Designing a minibinder against a Nocardia seriolae serine/threonine kinase

How do you cover a partly greasy surface when charged side chains lie all around it? This site, on a non-specific serine/threonine protein kinase from Nocardia seriolae, is mostly helical and mixes leucines, alanines and a cysteine with arginines, a lysine and a glutamate. Burying nonpolar groups is generally favorable, while burying a charge without a partner is costly.

Target sequence, possibly one domain of the kinase: MTTMWMDRLESVHRPRELLKARRLLIACLAATGRTDAAKSLLATVTAQCAEYGSIRYILDGGPHVVATLAALHADQQSGHWRPEWPDVPAAFLQSLVDAHTI

Starting binder, 90 residues: SIFSEQAERDLIALGRALIPLFEKIRNMNLSEETRREHERIARQAEEVIREYLFAKQAEEKGREPPPSYEDYVERIKEMYDRIMRLLRQR

All structures and effects here are computed, with outcomes judged by interface scores rather than by experiment. Every change is on the binder, and each variant is compared with the baseline, the best design up to that point.

1. Phe3→Glu + Ile12→Leu + Ile25→Leu is predicted to boost binding and becomes the baseline. Of these first-helix positions, only 12 steadily touches the target, resting against its Lys20 and Ala21 with either side chain. Binder Glu60 also gains contact with target Leu18. The contacts offer little explanation, and no single change can take the credit.

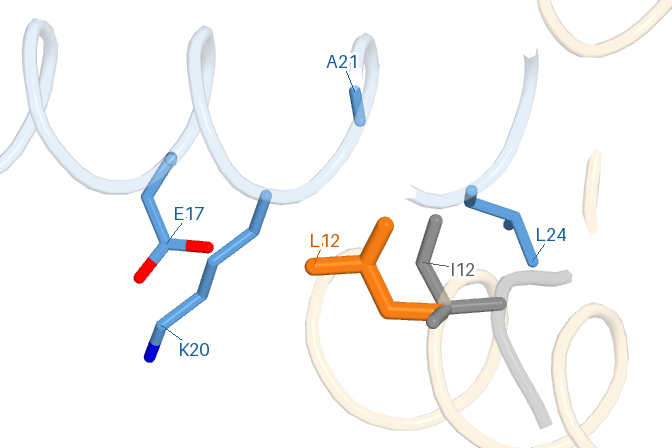
Ile12→Leu beside target Glu17, Lys20, Ala21 and Leu24, with the old side chain gray, the new one orange and target residues blue. Only one of the repeated predictions is pictured each time, with dashes for its possible hydrogen bonds; the text counts only contacts that most of the models share.

2. Tyr52→His + Leu53→Glu scores level with the baseline and is not kept. On the second helix, His52 preserves the contact with target Ala21, while Glu53 leaves Ala21, meets target Leu25 and forms a salt bridge with target Arg22. Like-charge encounters and lost first-helix packing elsewhere may offset that bridge.

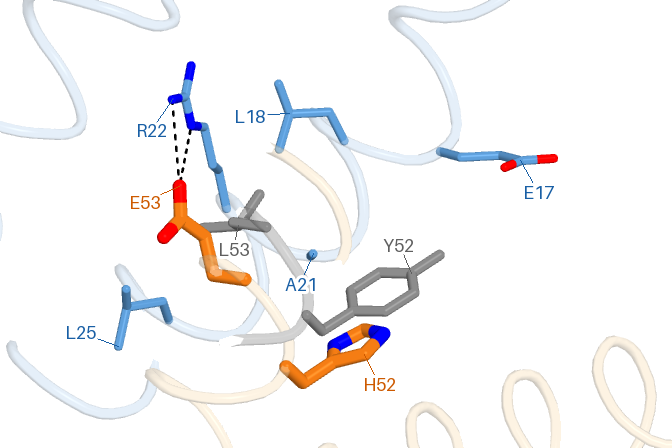
Tyr52→His + Leu53→Glu near target Ala21, Arg22 and Leu25.

3. Gln57→Glu leaves predicted binding about the same, so the baseline stands. This second-helix residue stays against target Leu18 and adds a salt bridge to target Arg22. Water competes for exposed charges, which may explain why the pair earns so little.

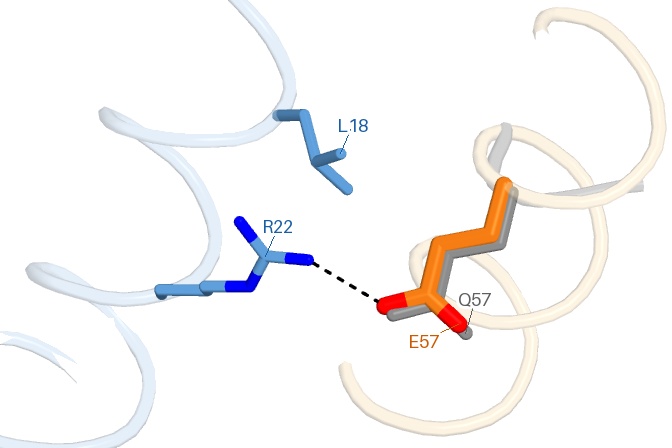
Gln57→Glu with target Leu18 and Arg22.

4. Tyr52→Ala scores far below the baseline and is dropped. Tyrosine lies against target Ala21, whereas with alanine the binder cannot be placed reliably. Since histidine was tolerated in variant 2, the likely requirement is a ring or similar bulk to fill the space over this small target residue.

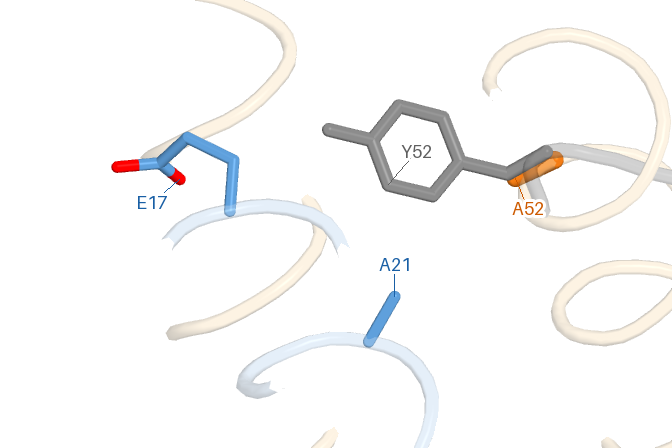
Tyr52→Ala near target Glu17 and Ala21.

5. With Ile19→Val, predicted binding is essentially unchanged, and isoleucine stays. From the first helix, Ile19 reaches target Leu24, Ala27, Cys28 and His64. The shorter valine misses Leu24, and binder Phe22 loses target Cys28, but a branched nonpolar group apparently still covers enough of the patch.

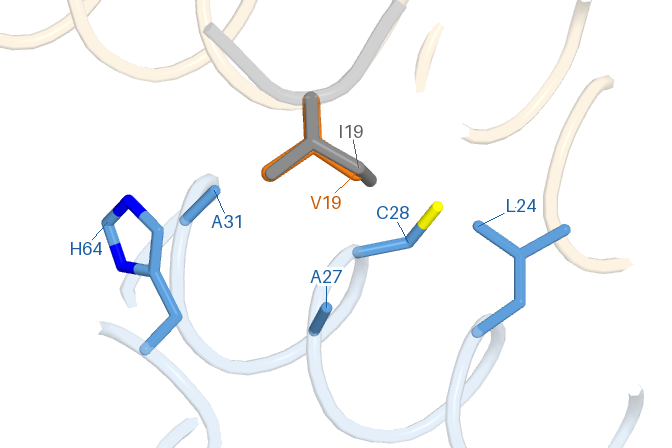
Ile19→Val among target Leu24, Ala27, Cys28 and His64.

6. Arg50→Ala is predicted to diminish binding and is discarded. The second-helix arginine rests on target Leu25, while alanine only grazes that residue and target Trp5. Arginine's long hydrocarbon stem probably serves as a packing surface here.

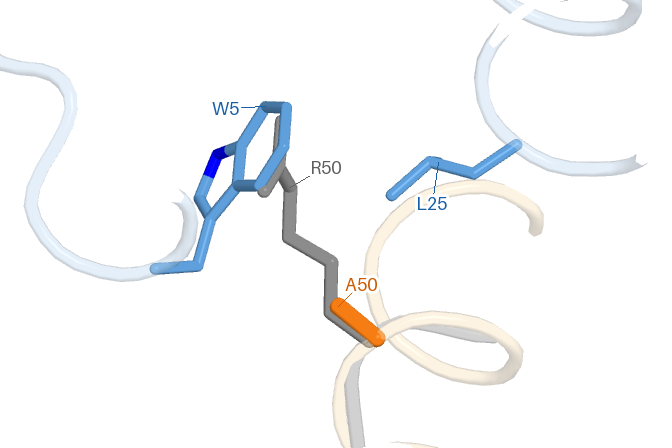
Arg50→Ala near target Trp5 and Leu25, with the old binder superimposed on the new pose.

7. His38→Tyr is superior by the score and gives the new baseline. Histidine at this second-helix position has no consistent target contact, and tyrosine brushes target Ala31 and Thr32. The larger ring may extend the edge of the interface, though such light contact is an incomplete explanation.

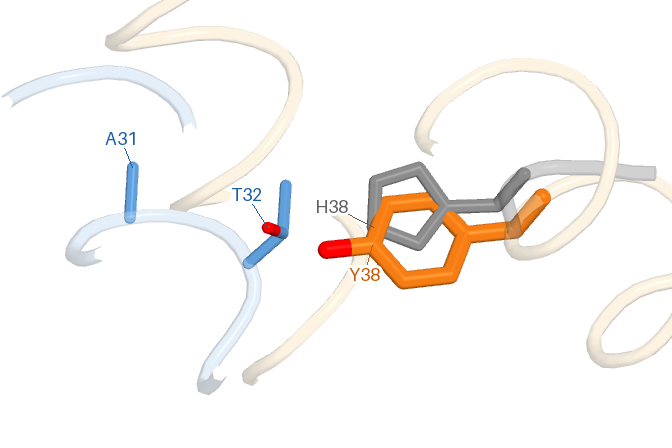
His38→Tyr beside target Ala31 and Thr32.

8. Arg16→Leu makes no clear difference to the score and is not adopted. A glancing touch from the first helix on target Leu24 becomes proper leucine-to-leucine packing. The chemistry suits, but binder Ile19 and Ile49 already contact that residue, perhaps leaving little to gain.

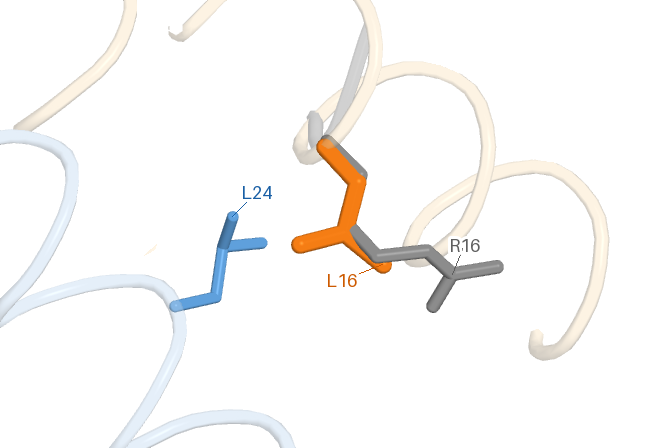
Arg16→Leu next to target Leu24.

9. For Leu12→Ile + Glu23→Leu + Arg26→Ala, predicted binding is much weaker, and the baseline holds. No dependable bound arrangement emerges. In the baseline, Leu12 meets target Lys20 and Ala21, Glu23 hydrogen-bonds to target His64, and Arg26 lies across target Thr32 and Gly33. Ile12 was present in the starting binder, so suspicion falls on the other two changes, though neither is isolated.

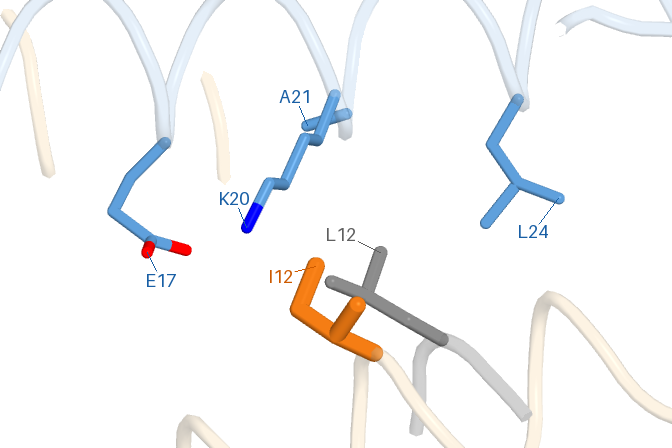
Leu12→Ile near target Glu17, Lys20, Ala21 and Leu24.

10. Glu60→Gln scores on a par with the baseline and is set aside. Late in the second helix, glutamate only skims target Leu18. Glutamine contacts both Leu18 and target Arg14, and hydrogen-bonds to the Arg14 backbone. These added contacts do not translate into a clear gain.

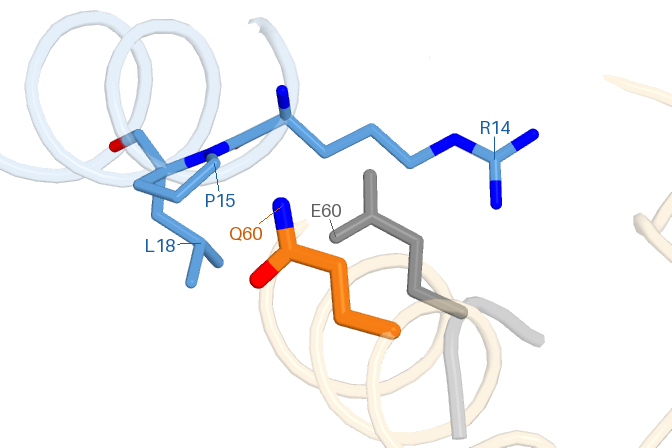
Glu60→Gln with target Arg14, Pro15 and Leu18.

11. Predicted binding is stronger with Phe22→Leu + Lys56→Leu, which takes over as the baseline. On the first helix, Leu22 keeps target Thr32 but gives up target Cys28. On the second, Lys56 touched only target Leu18, whereas Leu56 also meets target Arg14 and Glu17. Binder Glu8 and Glu59 gain salt bridges to Arg14, and binder Leu12 loses target Ala21. Removing a positive charge plausibly lets Arg14 settle against the binder, but the two changes are not tested separately.

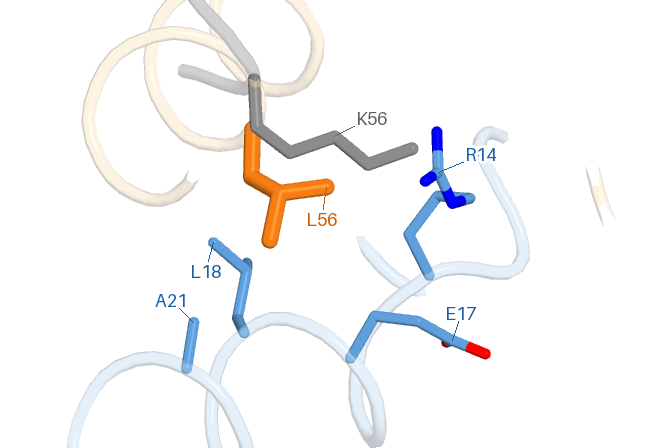
Lys56→Leu among target Arg14, Glu17, Leu18 and Ala21.

12. Gln57→Glu, now on this baseline, leaves the score about where it was and is not retained. Faint contacts with target Leu18 and Arg22 give way to a salt bridge with Arg22. As in variant 3, the pair seems to bring little net benefit.

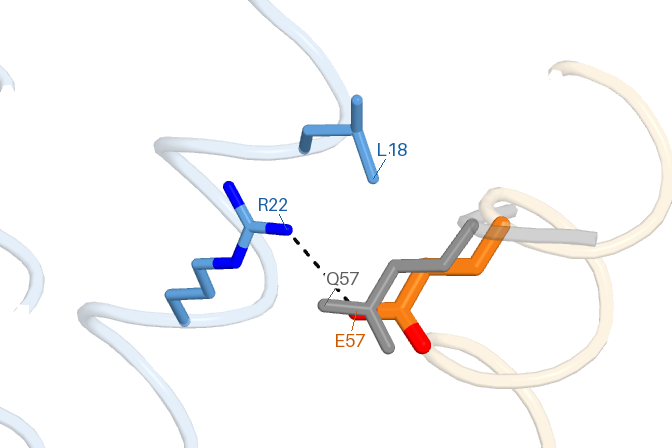
Gln57→Glu beside target Leu18 and Arg22.

13. Leu11→Phe + Gln57→Glu is neither superior nor inferior by the score, so neither change carries forward. Phe11 reaches from the first helix to target Leu24, where leucine had no steady contact, and Glu57 again pairs with target Arg22. Meanwhile binder Leu53 loses target Ala21 and binder Leu56 loses target Glu17, though binder Arg43 moves away from the like-charged target Arg34. Gains and losses may cancel.

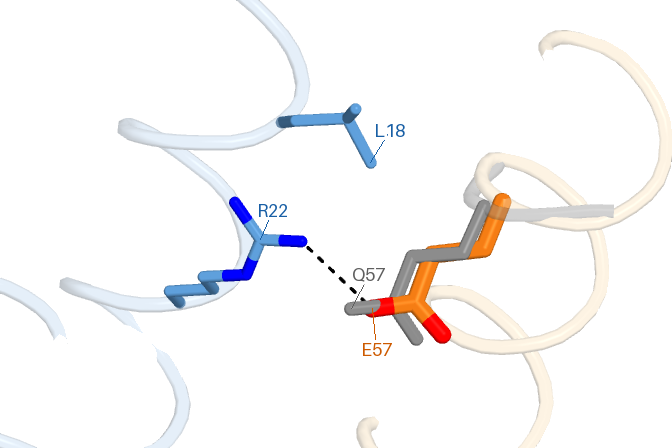
Gln57→Glu and the nearby target residues Leu18 and Arg22.

14. Glu23→Ala has little effect on predicted binding, and glutamate remains. The hydrogen bond to target His64 disappears, leaving light touches on His64 and target Ala31. That bond therefore looks dispensable. Its loss alone is unlikely to explain variant 9, which points toward Arg26→Ala, a poorly fitting Leu23, or the combination.

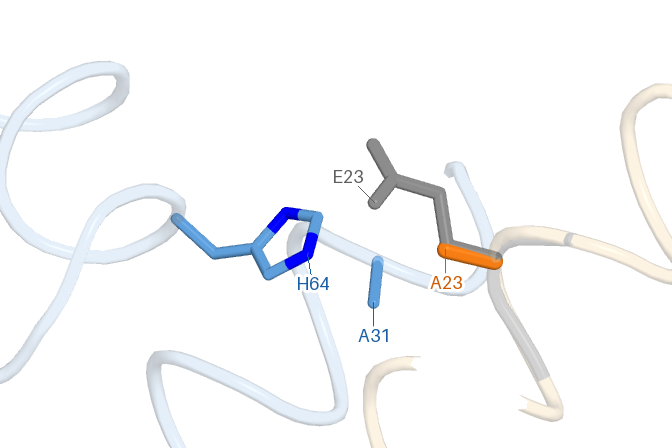
Glu23→Ala near target Ala31 and His64.

15. Leu12→Lys + Ile19→Ser + Glu60→Ile is far inferior by the score and is abandoned. The model finds no convincing way to seat this binder. Lys12 would put a positive charge where leucine contacts target Lys20, and Ser19 would leave a small polar group over the patch around target Leu24 and Cys28. Glu60 had only marginal contacts with target Val12 and Leu18. The first two changes are the likelier causes, but that is an inference.

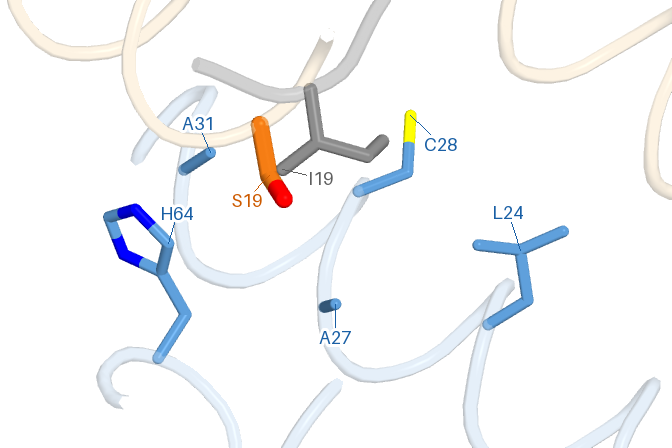
Ile19→Ser among target Leu24, Ala27, Cys28 and His64.

16. Leu11→Phe + Asn29→Pro scores much like the baseline, which stays in place. Phe11 again reaches target Leu24, while loop position 29 has no steady target contact with either residue. Binder Glu8 comes close to target Glu17, a possible repulsion.

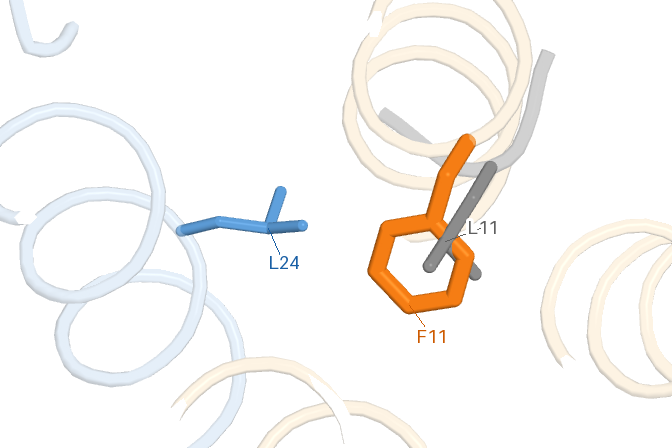
Leu11→Phe next to target Leu24.

17. Leu11→Phe alone leaves predicted binding roughly unchanged and is not kept. The ring contacts target Leu24 and binder Gln57 settles on target Leu18, but binder Glu8 again approaches target Glu17. As in variant 8, extra coverage of Leu24 yields no clear return.

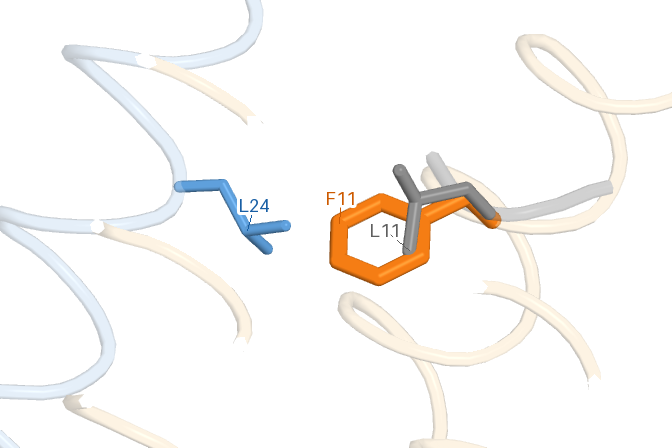
Leu11→Phe with target Leu24.

The best design overall is variant 11, which carries Phe3→Glu + Ile12→Leu + Phe22→Leu + Ile25→Leu + His38→Tyr + Lys56→Leu. It scores far above the starting binder, and its interface is predicted with confidence.

Final binder: SIESEQAERDLLALGRALIPLLEKLRNMNLSEETRREYERIARQAEEVIREYLFALQAEEKGREPPPSYEDYVERIKEMYDRIMRLLRQR

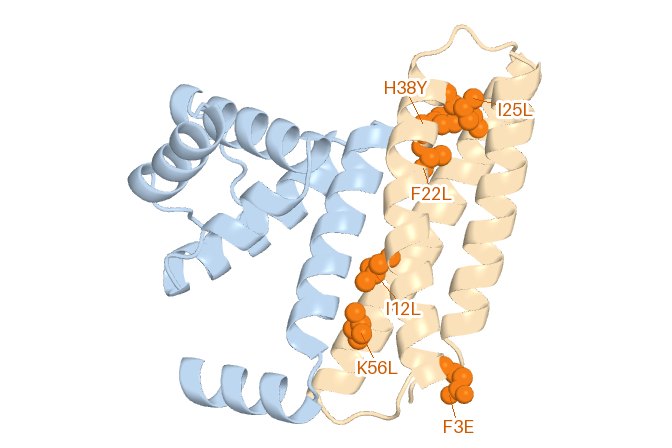
The final complex, with the target pale blue, the binder pale orange and side chains that differ from the start as orange spheres.

For this target, the predictions favor a nonpolar core with well-placed bulk. Binder positions 19 and 49 cover the patch around target Leu24 and Cys28 with branched hydrophobic side chains, and valine suffices at 19. Position 52 appears to need a ring or comparable volume over target Ala21, position 50 a long side chain against target Leu25, and position 12 a nonpolar one beside target Lys20.

At one end of the interface, they favor Tyr38 near target Thr32, where binder Leu22 and Arg26 also sit. At the other, the preferred arrangement has binder Leu56 against target Arg14, Glu17 and Leu18, with binder Glu8 and Glu59 pairing with Arg14. Binder Glu46 pairs with target Arg34, although its contribution is untested.

Avoid alanine at binder positions 50 and 52, and be wary of lysine at 12, serine at 19 and alanine at 26, each seen only within a combination that scores far below its baseline. Little predicted binding is gained from a salt bridge to target Arg22 or more packing on target Leu24, and little depends on the hydrogen bond to target His64.